The target is a DUF2492 family protein: MSQSVHGHEVMEMMLAQGGQFTRASLKQAMAKRFGAEARFHTCSASEMDAEALIDFLAARGKFIDSAEGFQTRADKICNHG

The starting antibody Fv, with its heavy chain (HC) and light chain (LC) each numbered sequentially: VH: EVQLVESGGGLIQPGGSLRLSCAASGLTSSKYLMSWVRQAPGKGLEWVSVILQSGQTYYADSVKGRFTISRDNSKNTLYLQMNSLRAEDTAVYYCAREYNGSVSWGQGTLVTVSS VL: DIQMTQSPSSLSASVGDRVTITCQASQDISDFLNWYQQKPGKAPKLLIYDATTLQTGVPSRFSGSGSGTDFTFTISSLQPEDIATYYCQQLATFKTTFGQGTRLEIK

The predicted pose of the binder on its target:
């Protein structure tokens, strides 16, 4: 069974890639980087598909909107030590 | 700015059905979750259900199998279909929108389930 | 499911007092915590989100702190209009949960 991908890794990928994302382009990037059937988790939520993780991060304020899409910031990445 | 207006509450007998609606206006982003939260008279807040942008849904155990959350994006309207109603479902039902860490609430609609 | 234990269940304080309410989560919820004020017959009003961020338009006497499992809500100087019931809510999962509430009264 493949290991689940932490949402931090998705946000780090977004920062490393740079630019602005749409929901569709982020889903595509996640599939390319982590695999089309990857499962995702956060510190408290597990067993999400890509769309659920995107919806979770957006609703919880991890993305900053602009006219061209959205991006995250390093200070939005949770650090529990 | 964001306004949420619930409707469809009323008095119903046990075993009956009601459909609640929540009309949303002032929405400026598609990145949000919609949920139902209820509050029995004199009691605390109890989460009921949520629908994701993807269409995935989650329910509290107390309502799973009896309630169905849905939405019509063309009308910016959230629904809660409530079947097999019980006395313990009596509550004010609030619609809530979760966006960017923040939560907006409607004013609620009262559902009373009584013989 | 994540349980939220809120305390105290009620308290009485005088105008000008510092008021503190706490919530403890049954597991790590990072900073995914909101605080609400609810007056009788009204919908809950969001005061604080992400554990510490003050909602626009909320007076600065309200504040929140904490992360992980232990969270604190503070009113620095209690005002008569702060009579209400206060709730915390965890949003670390899609199945969110609320604390039991704290009824605040003025002496």
């Amino acid at each position: 069974m493949s290991q689940s991908v932490h949402g931090h890794e998705v946000m780090e990928m977004m920062l490393a890639q740079g630019g602005q994302f749409t929901r569709a382009s982020l889903k595509q990037a996640m599939a390319k980087r982590f695999g089309a059937e990857a499962r995702f988790h956060t510190c408290s939520a597990s067993e999400m598909d890509a769309e659920a993780l995107i919806d979770f991060l957006a609703a919880r304020g991890k993305f900053i909107d602009s006219a061209e899409g959205f991006q995250t910031r390093a200070d939005k990445i949770c650090n529990h030590g | 700015e964001v306004q949420l207006v619930e409707s469809g509450g009323g008095l119903i007998q046990p075993g009956g059905s009601l459909r609640l609606s929540c009309a949303a206006s002032g929405l400026t982003s598609s990145k949000y979750l919609m949920s139902w939260v209820r509050q029995a008279p004199g009691k605390g807040l109890e989460w009921v259900s949520v629908i994701l942008q993807s269409g995935q849904t989650y329910y509290a155990d107390s309502v799973k199998g009896r309630f169905t959350i849905s939405r019509d994006n063309s009308k910016n309207t959230l629904y809660l279909q409530m079947n097999s109603l019980r006395a313990e479902d009596t509550a004010v039902y609030y619609c809530a929108r979760e966006y960017n860490g923040s939560v907006s609430w409607g004013q609620g609609t009262l559902v009373t389930v009584s013989s | 499911d994540i349980q939220m234990t809120q305390s105290p269940s009620s308290l009485s304080a005088s105008v000008g007092d510092r008021v503190t309410i706490t919530c403890q989560a049954s597991q790590d919820i990072s900073d995914f915590l909101n605080w609400y004020q609810q007056k009788p017959g009204k919908a809950p009003k969001l005061l604080i989100y992400d554990a510490t961020t003050l909602q626009t338009g909320v007076p600065s006497r309200f504040s929140g702190s904490g992360s992980g499992t232990d969270f604190t809500f503070t009113i620095s100087s209690l005002q008569p209009e702060d009579i209400a019931t206060y709730y915390c809510q965890q949003l670390a999962t899609f199945k969110t949960t609320f604390g039991q509430g704290t009824r605040l009264e003025i002496k």

All structures and binding effects here are computed, not measured.

## Variant 1

Is the predicted effect of HC Asn100Phe on affinity positive, negative, or null?

Positive. In CDR-H3, HC Asn100 makes only a backbone hydrogen bond, to target Ala59. Phenylalanine shifts that bond to Ala58 and lies against Ala58, Phe63, Ile64, Asp65 and Phe70, a mostly nonpolar patch that probably rewards a large ring. This variant becomes the parent, the design on which further replacements are made.

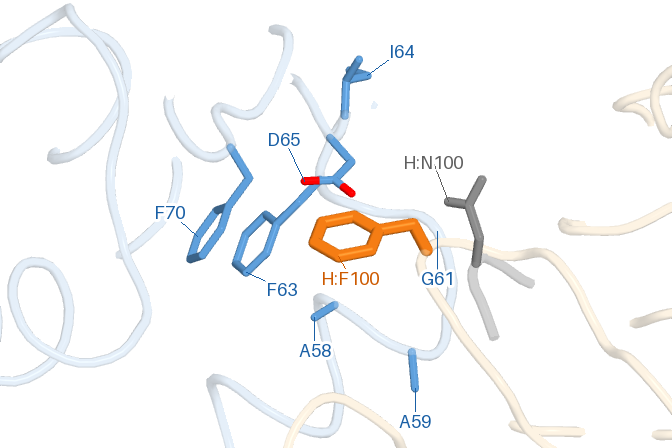
HC Asn100Phe near target Ala58, Phe63, Ile64, Asp65 and Phe70, with the old side chain gray, the new one orange and target residues blue. In every panel, a dashed line is a polar contact in that particular model; only those that persist from model to model count as bonds in the text.

## Variant 2

What's the likely effect of HC Leu52Tyr + LC Ala92Met?

Likely a large loss in binding. In the parent, HC Leu52 (CDR-H2) rests on target Ala52 and Asp55, while LC Ala92 (CDR-L3) grazes Thr42, Ser44, Ala45 and Phe56. The variant cannot be placed reliably on the target. Either larger side chain might crowd the interface.

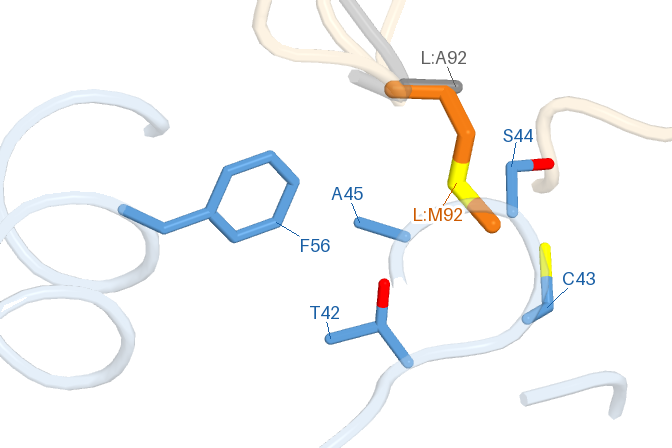
LC Ala92Met, laid onto the parent's pose, near target Thr42, Ser44, Ala45 and Phe56.

## Variant 3

Can I order HC Lys31Ile without expecting to lose binding?

Yes, binding is predicted to improve. HC Lys31, in CDR-H1, forms a salt bridge with target Asp65 in the starting design but has no stable contact in the parent. Isoleucine nestles against target Arg23, Asp55, Ala58 and Phe70, apparently adding useful nonpolar packing beside HC Phe100. The replacement is carried forward.

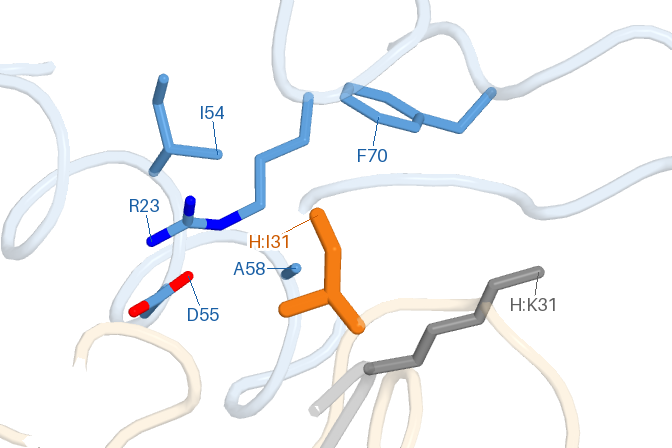
HC Lys31Ile near target Arg23, Asp55, Ala58 and Phe70.

## Variant 4

Following HC Gln53Tyr, how does modelled binding compare with the parent's?

It is comparable. At this CDR-H2 position, both residues touch target Arg23 and form a backbone hydrogen bond to Asp55. The ring finds no new partner, and the parent stays.

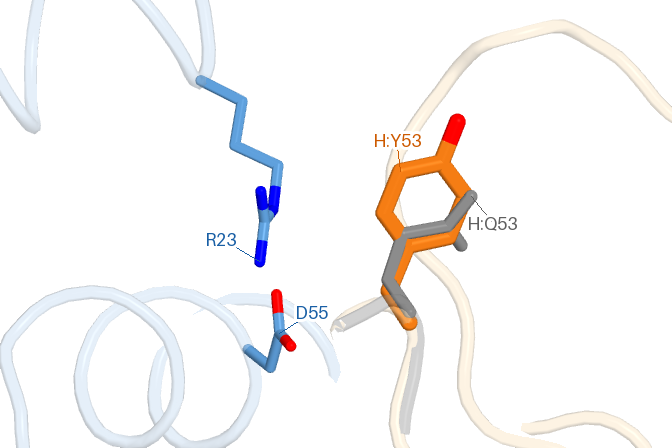
HC Gln53Tyr near target Arg23 and Asp55.

## Variant 5

How does HC Leu33Asn + LC Phe32Tyr look for binding?

Promising: predicted binding improves. In CDR-H1, HC Leu33 leans on target Ala59, whereas asparagine hydrogen-bonds to the backbone of Asp55. In CDR-L1, LC Tyr32 keeps phenylalanine's contacts with target Phe56, Arg60 and Lys62. The new hydrogen bond is a plausible contributor, but neither replacement is tested alone. Both enter the parent.

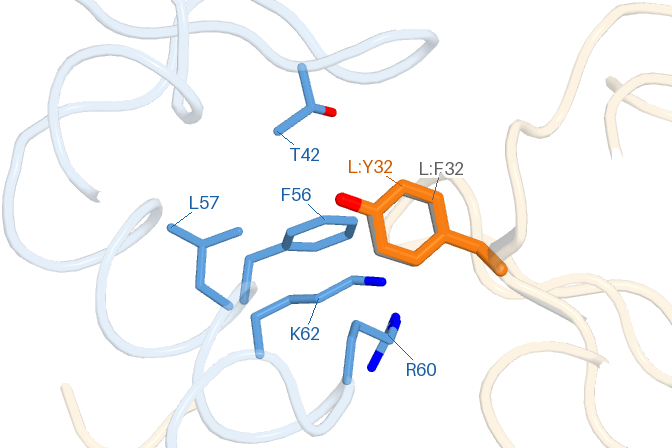
LC Phe32Tyr near target Phe56, Arg60 and Lys62.

## Variant 6

Is the computed effect of HC Gln53Thr on affinity positive, negative, or null?

Null. Threonine keeps the contact with target Arg23 and the backbone bond to Asp55. Since glutamine, tyrosine and threonine all fare alike, the backbone seems to matter more here than the side chain. The parent is unchanged.

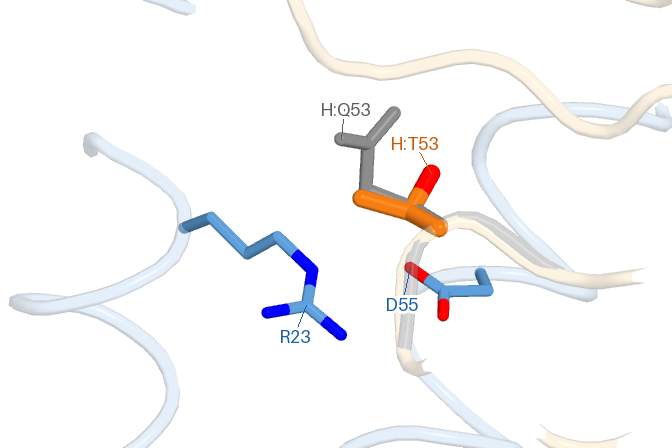
HC Gln53Thr near target Arg23 and Asp55.

## Variant 7

What's the likely effect of HC Tyr99Met?

Likely a steep drop in binding. HC Tyr99, in CDR-H3, both touches and hydrogen-bonds to target Asp65. Methionine has no hydroxyl to offer and only brushes Ala58. HC Phe100 also loses target Ala58 and Ile64, suggesting that the tyrosine helps seat its neighbor.

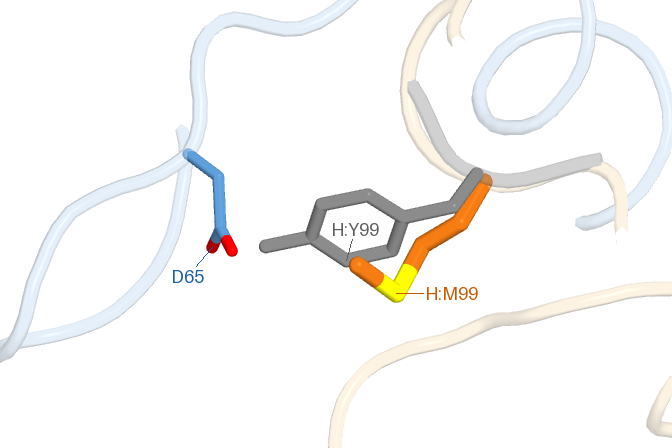
HC Tyr99Met near target Asp65.

## Variant 8

Can I order LC Thr93Tyr without expecting to lose binding?

No, binding likely drops. In CDR-L3, tyrosine retains threonine's contacts with target Ser44 and Ala45 and its backbone bond to Arg60. However, LC Asp28 loses its backbone hydrogen bond to target Ser44, perhaps because the bulky ring disturbs the fit against this loop.

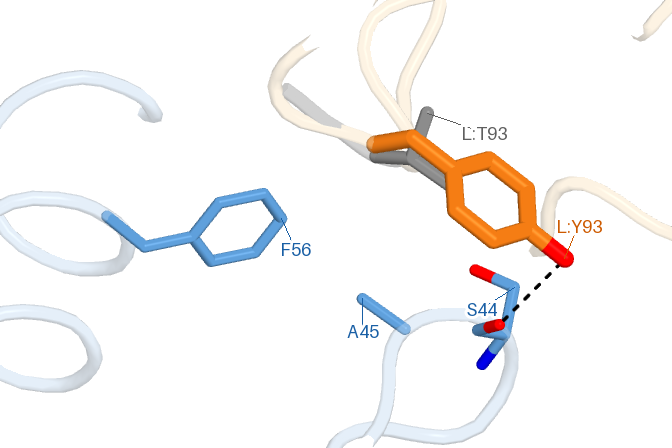
LC Thr93Tyr near target Ser44, Ala45 and Phe56.

## Variant 9

Following HC Phe100Thr, how does modelled binding compare with the parent's?

It is far worse. No dependable pose emerges, so the new contacts are unknown. Threonine is presumably too small to cover the patch around target Phe63, Ile64 and Phe70 as the ring does.

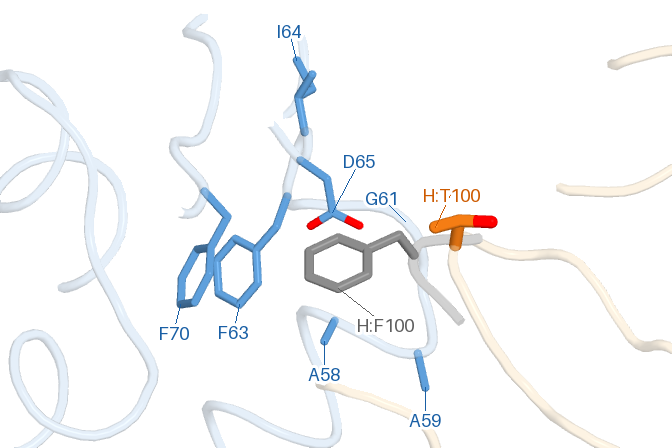
HC Phe100Thr with target Ala58, Phe63, Ile64, Asp65 and Phe70.

## Variant 10

How does HC Phe100Tyr + LC Ser30Asp look for binding?

Poor; predicted binding deteriorates. HC Tyr100 keeps all of phenylalanine's contacts, although HC Tyr99 no longer packs against target Asp65. In CDR-L1, LC Asp30 keeps serine's contact with target Cys43 and adds His80. Burying a hydroxyl or a charge could be costly, but the contacts do not settle which replacement is responsible.

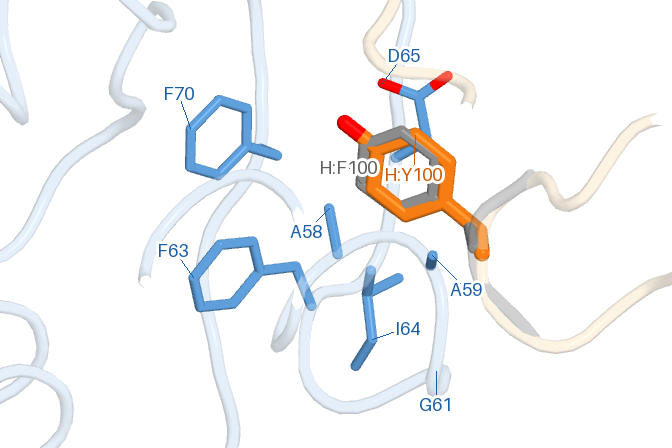
HC Phe100Tyr near target Ala58, Phe63, Ile64, Asp65 and Phe70.

## Variant 11

Is the predicted effect of HC Glu98Leu on affinity positive, negative, or null?

Strongly negative. HC Glu98, in CDR-H3, forms a salt bridge with target Arg60, and with leucine the complex has no convincing arrangement. Several LC residues also close around that arginine, so it probably needs an opposite charge beside it.

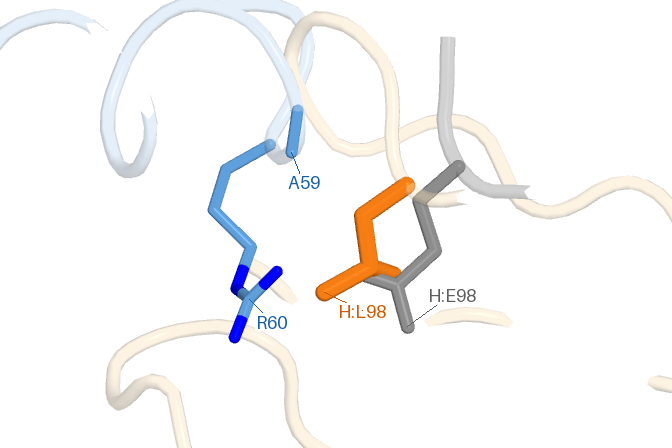
HC Glu98Leu, laid onto the parent's pose, near target Ala59 and Arg60.

## Variant 12

What's the likely effect of LC Tyr32Met?

Likely a loss in binding. LC Tyr32 lies against target Phe56, Arg60 and Lys62, but methionine touches only Phe56. A flat aromatic ring seems better suited to the long, positively charged side chains of arginine and lysine.

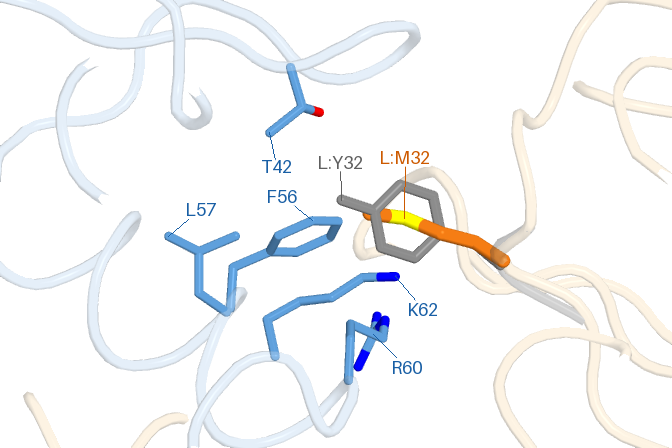
LC Tyr32Met near target Phe56, Arg60 and Lys62.

## Variant 13

Can I order HC Leu52Asn + HC Tyr99Ala without expecting to lose binding?

No, binding is predicted to fall. HC Asn52 keeps leucine's contact with target Asp55 but loses Ala52, and HC Ala99 gives up Asp65. HC Ser54 gains a hydrogen bond to target Asp55 while HC Asn33 loses its own, and HC Phe100 slips off Ile64. Either replacement could contribute. The contacts do not clearly explain why this pair costs less than HC Tyr99Met alone.

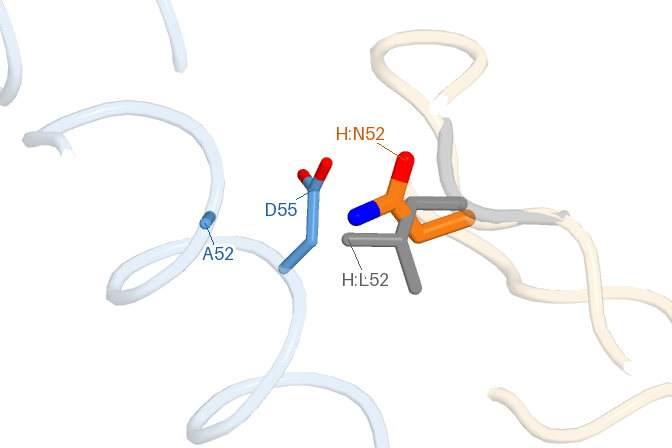
HC Leu52Asn near target Ala52 and Asp55.

## Variant 14

Following HC Ser54Arg + LC Ser30Asp, how does modelled binding compare with the parent's?

It is much worse. HC Ser54, in CDR-H2, touches target Glu51 and makes a backbone bond to Asp55. Arginine trades that bond for salt bridges with Asp49 and Glu51, while LC Asp30 adds a hydrogen bond to target His80. Meanwhile HC Asn33 loses its bond to target Asp55, and HC Leu52 loses Ala52 and Asp55. The new polar contacts apparently cannot repay a looser hold on this helix, although neither replacement is isolated.

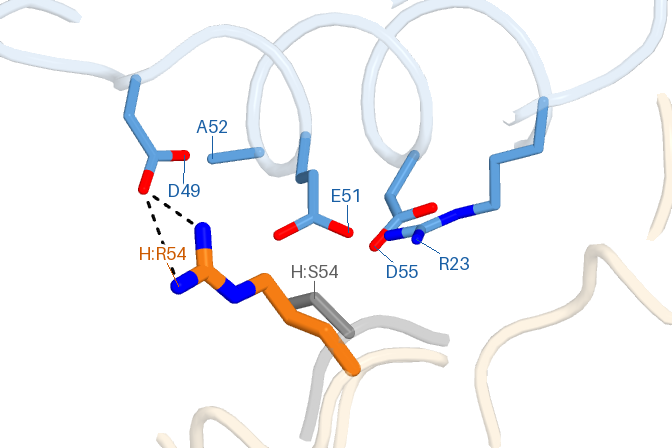
HC Ser54Arg near target Asp49, Glu51, Ala52 and Asp55.

## Variant 15

How does HC Gly101Ile look for binding?

Very poor; predicted binding falls sharply. HC Gly101, in CDR-H3, makes a backbone-to-backbone hydrogen bond with target Ala59. Isoleucine loses it and merely skims Ala58, Arg60 and Gly61. HC Glu98 also loses its salt bridge, and HC Asn33 and LC Asp28 their hydrogen bonds, suggesting that there is little room for a side chain here.

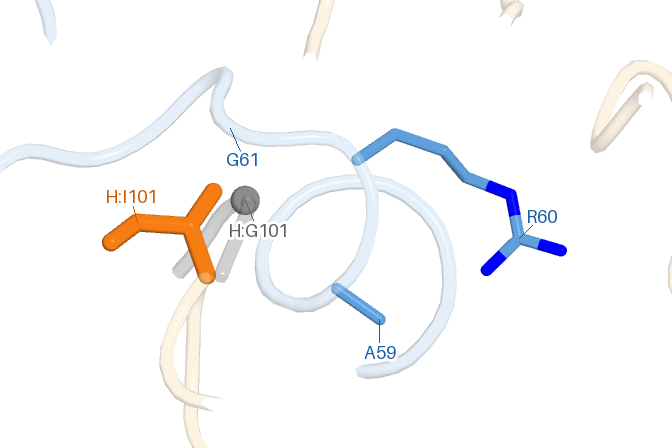
HC Gly101Ile near target Ala59, Arg60 and Gly61.

## Variant 16

Is the computed effect of HC Phe100Asn + HC Gly101Asp on affinity positive, negative, or null?

Strongly negative, with no trustworthy pose. The pair removes the ring covering target Phe63, Ile64 and Phe70 and puts a charged side chain where glycine meets Ala59. Earlier variants suggest that both replacements hurt, but their shares are unknown.

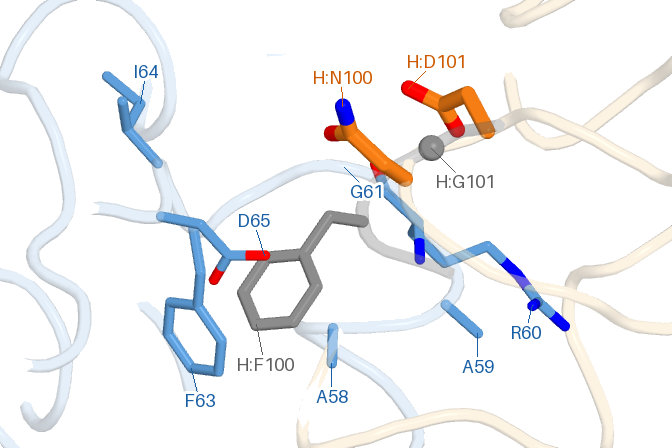
HC Phe100Asn + HC Gly101Asp with target Ala58, Ala59, Arg60, Phe63 and Ile64.

## What the predictions favor

The best design is variant 5, which carries HC Lys31Ile + HC Leu33Asn + HC Asn100Phe + LC Phe32Tyr and is predicted to bind far better than the start, with a confidently modelled interface.

Its sequence: VH: EVQLVESGGGLIQPGGSLRLSCAASGLTSSIYNMSWVRQAPGKGLEWVSVILQSGQTYYADSVKGRFTISRDNSKNTLYLQMNSLRAEDTAVYYCAREYFGSVSWGQGTLVTVSS VL: DIQMTQSPSSLSASVGDRVTITCQASQDISDYLNWYQQKPGKAPKLLIYDATTLQTGVPSRFSGSGSGTDFTFTISSLQPEDIATYYCQQLATFKTTFGQGTRLEIK

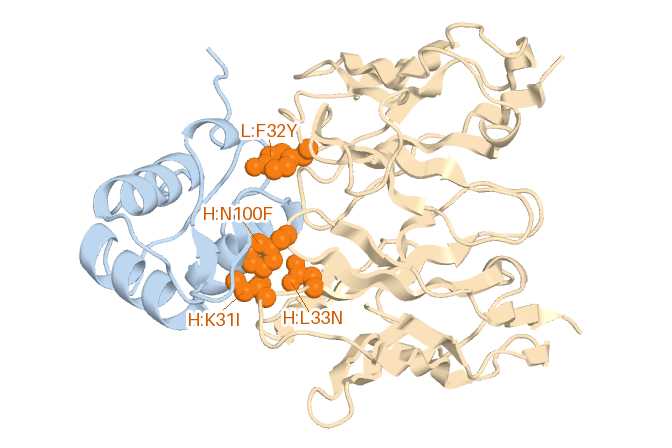
The final complex, with the target pale blue, the binder pale orange and side chains that differ from the start as orange spheres.

The predictions favor nonpolar cover for the target patch around Ala58 and Phe70, supplied by HC Phe100 and HC Ile31, with HC Tyr99 hydrogen-bonding to target Asp65. Target Arg60 appears to want an acid at HC 98 and an aromatic ring at LC 32. Along the target helix bearing Asp55 and Ala59, the favored arrangement keeps glycine at HC 101 and includes HC Asn33, Leu52 and Ser54, though those three are never varied alone. HC 53 accepts quite different side chains.

The predictions argue against shrinking HC 99 or HC 100, removing the charge at HC 98, adding bulk at HC 101 or LC 93, and gaining outlying salt bridges at the expense of the contacts around target Asp55.